User: Which two proteins are we starting from?

Model: The target is an Activator of Hsp90 ATPase homologue 1/2-like C-terminal domain-containing protein from Mycobacteroides abscessus, and the sequence may be one domain of it. The binder is an 88-residue minibinder.

Target sequence: MSTTSDYFTVGRYFPHSREKTWRAAHSRELILADWAVELEMPKVEAGYSYVVQLLPIPGTELSVNITCEYLEVVPNELVVFTITSPGASPWRLHGRWTFTDQGHGTYLCCTFSGFNFSTDLRRIRGLAKRAMVQVLWRIQLILNAETGTSLTAPPL

Starting binder sequence: ESAREILEEFAQFLLDRGVIDEEIRDDLLDVLPEMFADDDDENLSEEDSRFVISLFVNFVQFLLRSKRPEVLFAEFMPEYRRRQRRRQ

Here is the predicted structure of the unmutated complex.
């Protein structure tokens, strides 16, 4: 009997205030990166949404064009959103991100749920978790650039 | 040989070619354990492995801004395969 979790959670500590961490997590550099279809930043408020084009996942028929819609936003503390796919095989995931003071910094905890909705979503849960690890690292890179501490040190 | 091991060698290849410095190489090496944290999933299918490699190459592209890491990965793989044959 396999353990079929409907969700995953990943988190990362950032040595920055909740306000700075929140701003990086909703920055143009992160949200409108190579995957975004939109050219303008969405409002980070309940009821607003934006479209993202994911990398194709081989072996699935999942649509790569998804809509992220904000359901609940408490600035610097909480964002709850859905990720939905239009088309013939619609699906929905639910995201919950919390920003919590930890020492002198922030712990960002990202939970995504709804993977038991379909066989395809269940199969990709692990890949989605790996993609989120990368997103957390991108947030770190953005924060480093804001403070003048760069992972890409441009020497001389 | 696993996708993680291949990508660890790729990060070293980037350093050896002067594309990245040691600080960036160390950051790349710190990302990989977190991307492969589920030991129960260490035997990724060939398709899933290609997807994870694409994720990492896209991350390197994000980090480097204007470099072509997909081209560099294509240069890296033949050398990696030759070294694997010599080890056997």
């Amino acid at each position: 009997m396999s353990t079929t979790s409907d969700y995953f959670t990943v988190g990362r500590y950032f040595p920055h205030s909740r306000e700075k961490t929140w701003r990086a997590a909703h920055s143009r550099e992160l949200i409108l990166a190579d995957w975004a279809v939109e050219l303008e930043m969405p409002k980070v408020e309940a009821g607003y949404s934006y479209v993202v084009q994911l990398l194709p996942i081989p072996g699935t028929e999942l649509s790569v064009n998804i809509t992220c819609e904000y359901l609940e936003v408490v600035p610097n503390e909480l964002v709850v959103f859905t990720i939905t796919s239009p088309g013939a095989s619609p699906w929905r995931l639910h995201g919950r991100w919390t920003f919590t003071d930890q020492g002198h910094g922030t712990y960002l905890c990202c939970t995504f749920s709804g993977f038991n909705f379909s066989t395809d979503l269940r199969r990709i849960r692990g890949l989605a978790k790996r993609a989120m690890v990368q997103v957390l690292w991108r947030i770190q890179l953005i924060l480093n650039a804001e403070t003048g501490t760069s992972l890409t040190a441009p020497p001389l | 040989e696993s996708a993680r091991e291949i990508l660890e060698e790729f990060a070293q290849f980037l350093l050896d070619r002067g594309v990245i410095d040691e600080e960036i190489r160390d950051d790349l090496l710190d990302v990989l354990p977190e991307m492969f944290a589920d030991d129960d999933d260490e035997n990724l299918s060939e398709e899933d492995s290609r997807f994870v490699i694409s994720l990492f190459v896209n991350f390197v592209q994000f980090l480097l801004r204007s470099k072509r890491p997909e081209v560099l990965f294509a240069e890296f793989m033949p050398e990696y395969r030759r070294r694997q044959r010599r080890r056997q």

User: Where on the target does the binder sit?

Model: Much of the site is a target helix presenting R130, A131, Q134, W137, R138, L141 and I142. Around it lie loop residues D34 and W35, the stretch from L55 to G59, and the tail near L151 and T152. So the surface is largely greasy, with positive charge from R12, R123, K129, R130 and R138.

Two binder helices do most of the work. On helix 2, I24 lies against the target's L151 and T152, D30 and V31 touch W137, and E34 pairs with R12 while also hydrogen-bonding to W137. On helix 3, F51 rests on the target's L55, P56, I57, P58 and L127, while F59 and F62 cover the stretch from Q134 to I142.

Whenever I speak of binding here, I mean what a model computes; the structures are computed too, and nothing has been measured. Whether any of these designs binds in reality is unknown.

User: Start with N58V, in the middle of helix 3. What does that mutation do?

Model: Predicted binding is weaker, so the starting binder remains the working design. N58 begins with a hydrogen bond from its backbone to the target's R138. V58 instead touches the target's W35 and L55, and the binder shifts in its site. Valine still has a backbone, so the lost bond probably reflects that shift; valine also gives up asparagine's polar side chain, which may suit this mixed patch less well.

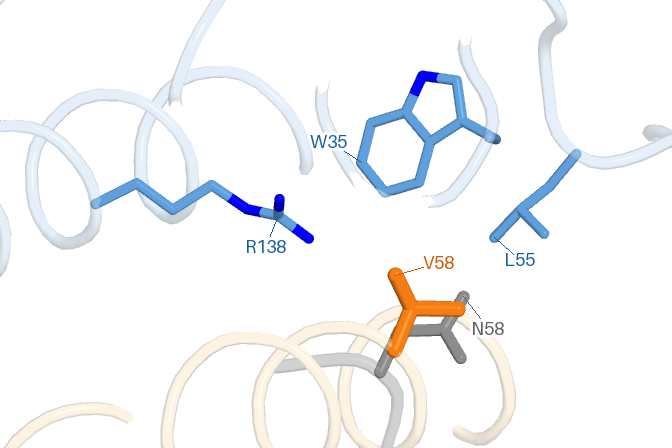
N58V with the target's W35, L55 and R138; the old side chain is gray, the new one orange and the target's residues blue. These views use one predicted model apiece and draw its polar contacts as dashes; some don't hold up in repeat predictions, and the text doesn't count them.

User: What about D48W, nearer the start of helix 3?

Model: This mutation is predicted to be deleterious, and the working design is unchanged. D48 sits against the target's L127. With W48 the model places the binder differently, and the tryptophan lies against D120 and L121 of the target. A likely reason is size: a small acidic residue gives way to a large aromatic one that the original arrangement may not accommodate.

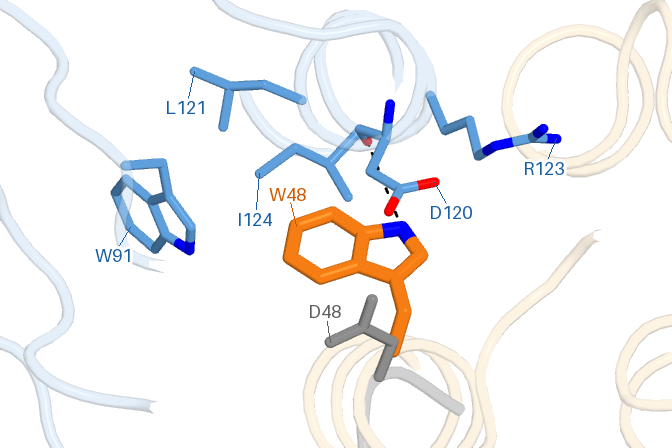
D48W, with the old binder laid onto the new pose, near the target's W91, D120, L121, R123 and I124.

User: Now F62W, toward the end of helix 3. F62 touches the target's R138, L141 and I142. Does a larger ring help?

Model: Predicted binding is stronger, and the F62W design becomes the working design. W62 keeps all three of those contacts and adds a hydrogen bond from its side chain to the backbone of the target's E29. Two contacts disappear elsewhere: the N58 backbone bond to R138, and L63 against L141. The inference is that tryptophan offers both a broad greasy surface and a polar N–H, which phenylalanine lacks.

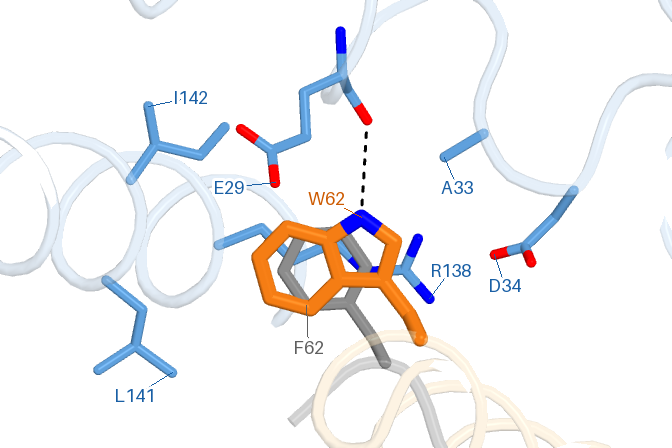
F62W beside the target's E29, A33, D34, R138, L141 and I142.

User: On that background, take E47D and N58D together, both on helix 3.

Model: The pair is predicted to be neutral, so the F62W design stays the working design. D47 still rests on the target's P58, as E47 does. In the working design N58 touches the target's L55 and hydrogen-bonds to R138; D58 keeps the L55 contact and forms a salt bridge with R138. Opposite charges make that pairing sensible, yet it brings no predicted gain, and the two mutations can't be judged separately here.

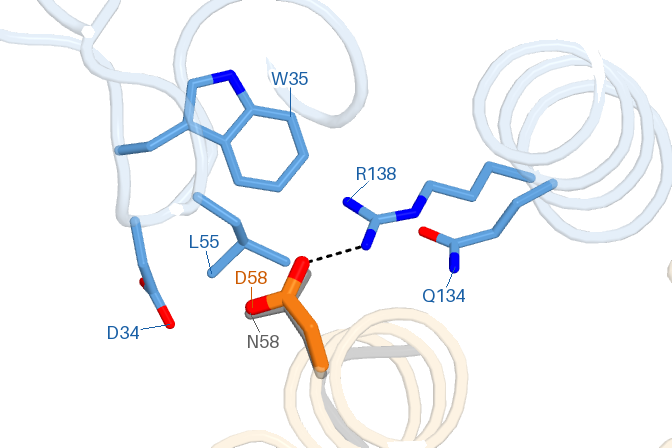
N58D with the target's D34, W35, L55, Q134 and R138.

User: R68V is on helix 4, away from the target. Can it matter?

Model: It is predicted to be beneficial, and R68V is carried forward together with F62W. Neither R68 nor V68 has a steady contact with the target. The one recorded gain is elsewhere, a hydrogen bond from the binder's N58 to the target's D34. How a change on helix 4 would bring that about isn't clear, so the contacts leave the improvement largely unexplained.

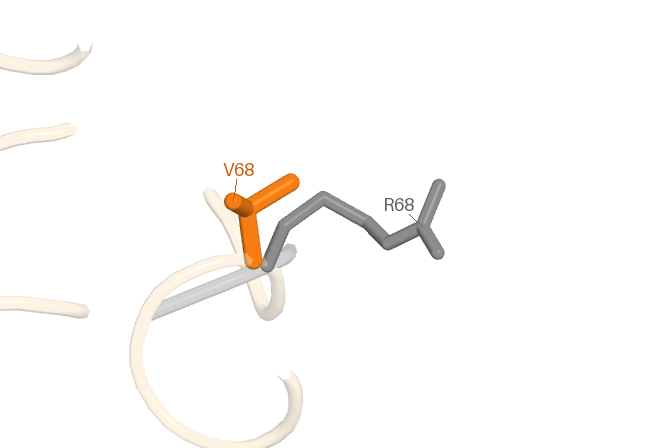
R68V on helix 4, with no target residue close enough to be drawn.

User: Back to helix 2, with D27L and V31K made together. D27 only grazes the target's L141, L151 and T152, while V31 lies on W137.

Model: Together they are predicted to be neutral, and the working design doesn't change. L27 still makes only slight contact, now with L141 and T152. K31 keeps its place on W137 but brings a positive charge close to the target's R12. Around them, M35 gains contact with R130 and W137, and F56 with W137, while D30 loses W137. Perhaps the like charges offset some of those gains, but the pair can't show which mutation does what.

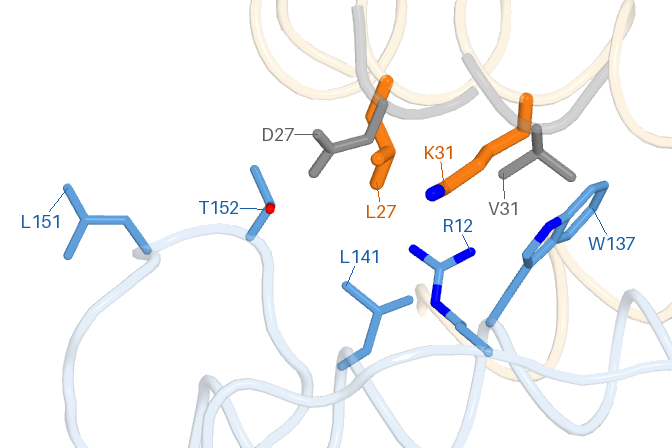
D27L and V31K near the target's R12, W137, L141, L151 and T152.

User: And K67I, on helix 4? K67 has no steady contact with the target.

Model: Predicted binding is far weaker, so the working design stands. I67 doesn't contact the target steadily either, but the binder shifts. F51 loses the target's L55, P56 and I57, and S54 picking up I57 is the only recorded gain. The lost aromatic contacts fit the large drop, though they don't say why this distant swap of a charged residue for a greasy one triggers the shift.

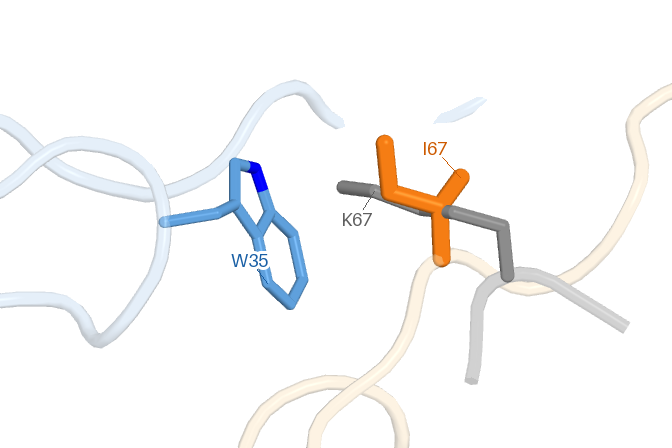
K67I on helix 4, with the target's W35 the only target residue drawn.

User: Next, L44I in the loop before helix 3, combined with F59L on helix 3. What happens to their contacts?

Model: The combination is predicted to be deleterious, and the working design is kept. Residue 44 only brushes the target's R130 with either side chain. F59 covers Q134, W137, R138 and L141 of the target, whereas L59 reaches only Q134 and R138. N58 also loses its bond to D34, despite a new backbone bond from A37 to R130 and a new salt bridge from R65 to E29. The smaller, non-aromatic side chain at 59 is a plausible cause, but L44I came with it, so the blame isn't settled.

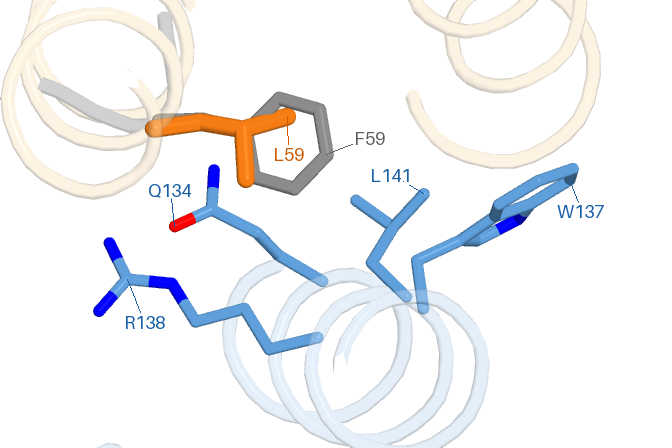
F59L against the target's Q134, W137, R138 and L141.

User: Try F51Y, which adds a hydroxyl to the ring facing the target's L55 to P58 loop.

Model: Predicted binding is about the same, and the working design keeps F51. Y51 holds every contact F51 has, with L55, P56, I57, P58 and L127, and its side chain adds a hydrogen bond to the backbone of the target's L55. Salt bridges also appear from D40 to K129 and from R65 to E29, while the N58 bond to D34 goes. Keeping the aromatic ring probably explains why little changes.

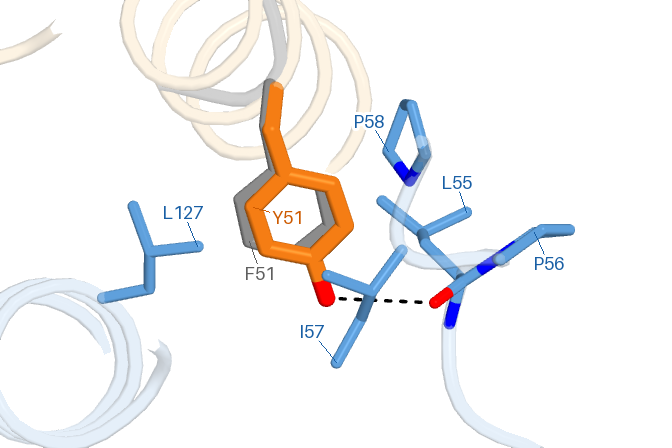
F51Y on the target's L55, P56, I57, P58 and L127.

User: D21N removes a negative charge in the loop before helix 2. Is that felt?

Model: Hardly: it is predicted to be neutral, and the working design is retained. Neither D21 nor N21 has a steady target contact. The N58 bond to D34 is absent again, yet the prediction doesn't fall, which suggests that this bond alone isn't decisive.

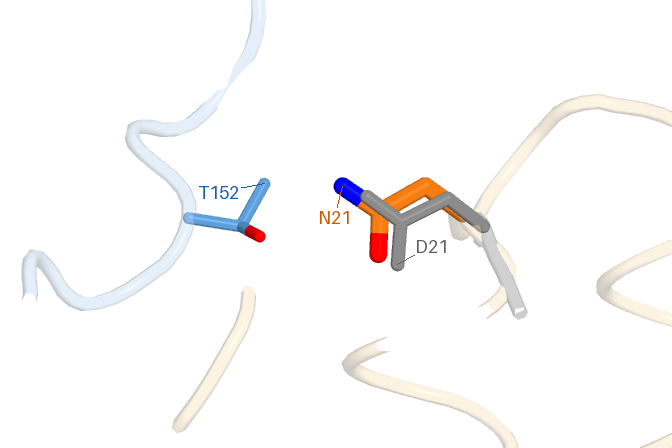
D21N, with the target's T152 the nearest residue drawn.

User: Now D48G and F51L together on helix 3. In the working design D48 forms a salt bridge with the target's R123 and touches L127, and F51 covers the L55 to P58 loop and L127.

Model: Predicted binding is far weaker, and the working design is unchanged. The binder is placed differently, G48 only skims D120, and L51 has no more than slight contact with V64 and W91. So the salt bridge and the whole aromatic contact are lost at once. Glycine has no charge to offer R123, and leucine has no ring, so either change could contribute; the pair doesn't separate them.

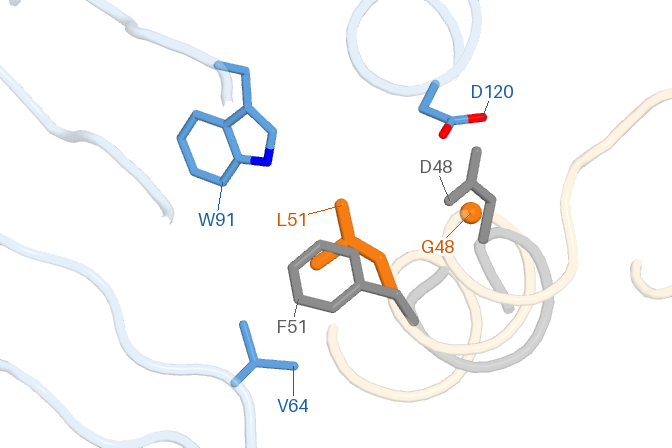
D48G and F51L, with the old binder laid onto the new pose, near the target's V64, W91 and D120.

User: Consider D27M on helix 2 with F56H on helix 3. Each original residue makes only light contact with the target.

Model: The pair is predicted to be beneficial, and both mutations join F62W and R68V in the working design. M27 now rests firmly on the target's W137 and L141, while H56, like F56, just touches Q134. M35 gains V133 and Q134, and L55 of the binder loses its backbone bond to Q134. A flexible, greasy methionine suits W137 and L141 better than a charged aspartate, which makes D27M the likelier source, but F56H can't be ruled out.

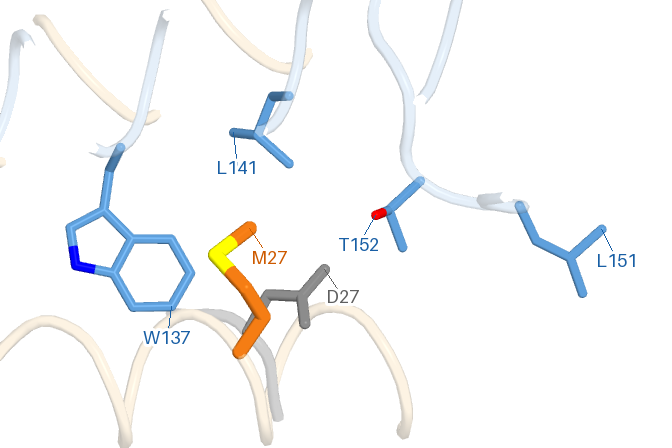
D27M by the target's W137, L141, L151 and T152.

User: What does E1P do, at the very start of the chain?

Model: It is predicted to be neutral, and the working design keeps E1. Neither residue contacts the target steadily. M35 no longer touches V133, with no matching drop in the prediction. A position this far from the interface plausibly has little say.

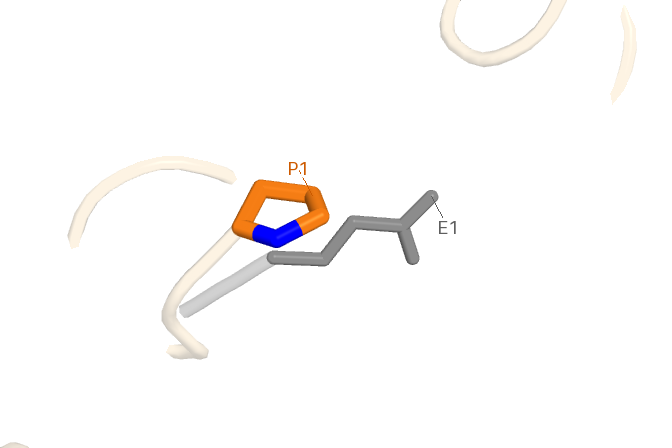
E1P at the start of the binder, with no target residue close enough to be drawn.

User: Does F51Y fare differently on this newer background?

Model: No, predicted binding is again about the same, and F51 stays in the working design. Y51 repeats the pattern: all five packing contacts remain, and the side chain hydrogen-bonds to the backbone of the target's L55. Nearby, the binder's own L55 regains its backbone bond to Q134 but stops packing on that residue. The ring seems to be what counts, with the hydroxyl tolerated.

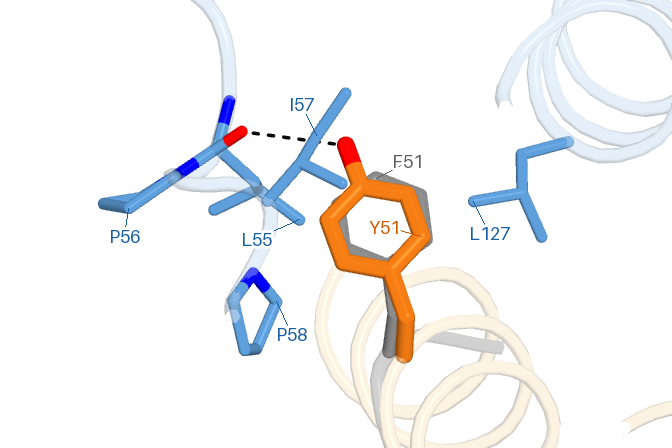
F51Y on the newer background, with the target's L55, P56, I57, P58 and L127.

User: Take E47D by itself. E47 now touches the target's P58 and forms a salt bridge with R123.

Model: Alone, it is predicted to be neutral, and the working design keeps E47. D47 stays on P58 but loses the salt bridge, which fits aspartate's shorter side chain. The prediction barely registers that loss; D48 also pairs with R123 in the working design, which may be why.

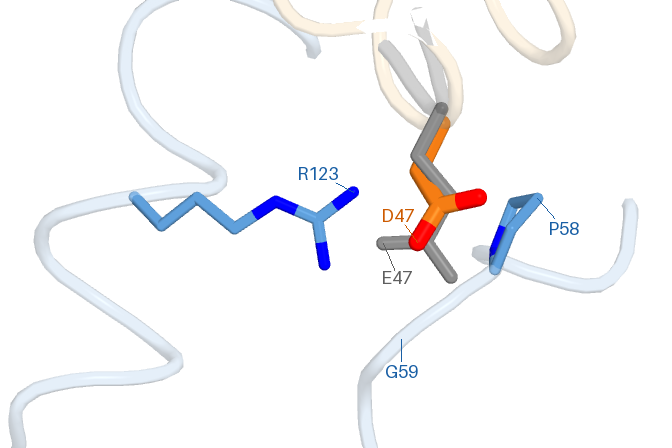
E47D near the target's P58, G59 and R123.

User: And D30S, on helix 2, where D30 lies against W137?

Model: This one is predicted to be neutral as well, so D30 remains. S30 keeps the contact with W137. Swapping a charged residue for a small polar one changes little, presumably because this position doesn't depend on the charge.

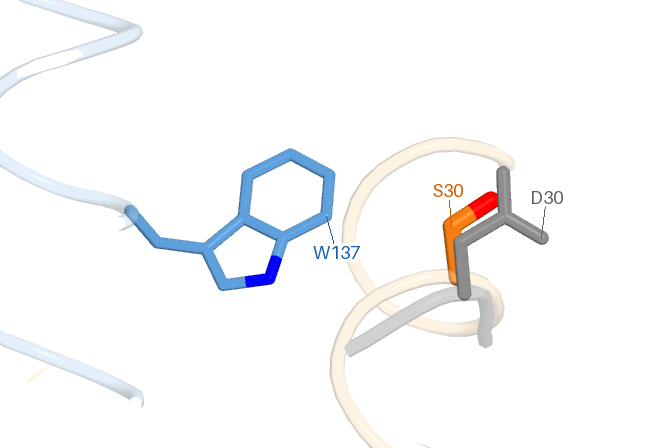
D30S against the target's W137.

User: So which design comes out best overall?

Model: It is the one carrying D27M, F56H, F62W and R68V, and its predicted binding is far stronger than that of the starting binder.

Best binder sequence: ESAREILEEFAQFLLDRGVIDEEIRDMLLDVLPEMFADDDDENLSEEDSRFVISLHVNFVQWLLRSKVPEVLFAEFMPEYRRRQRRRQ

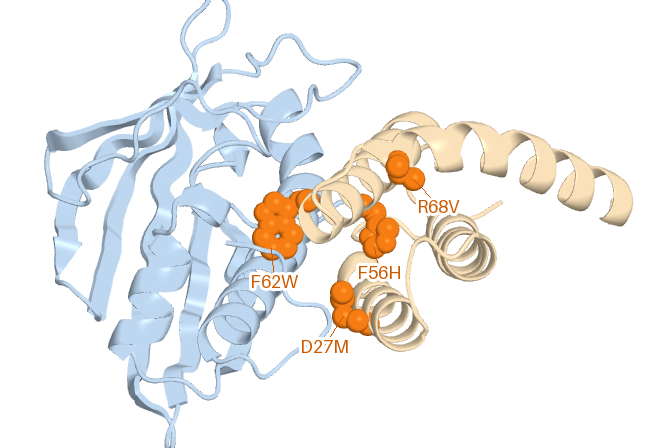
The whole complex, with the target pale blue, the binder pale orange and the side chains that differ from the start shown as orange spheres.

User: What does this target want from a binder, then?

Model: The predictions favor large greasy side chains along helix 3. Position 51 wants an aromatic ring: phenylalanine and tyrosine do equally well over the target's L55 to P58 loop, while leucine fares badly, though only tested alongside D48G. Position 59 also appears to want its phenylalanine over W137 and L141, with the doubt that F59L came with L44I. Position 62 gives the clearest lesson, since F62W alone is favored, covering R138, L141 and I142 while bonding to E29.

On helix 2, position 27 probably wants a greasy, flexible side chain against W137 and L141. Methionine appears in a favored pair, but leucine, tested with V31K, brings no gain. Position 30 accepts aspartate or serine.

Near the target's positive charges, acidic residues look sensible. E34 pairs with R12 throughout, though it is never varied. D48 is best left alone: tryptophan is predicted to weaken binding, and glycine does so heavily in its pair. Position 47 accepts glutamate or aspartate. Position 58 should stay polar, since valine is disfavored while aspartate is tolerated alongside E47D.

Finally, avoid assuming that residues away from the interface are free to change. R68V is favored and K67I strongly disfavored, though neither position touches the target, and the contacts don't fully explain either result.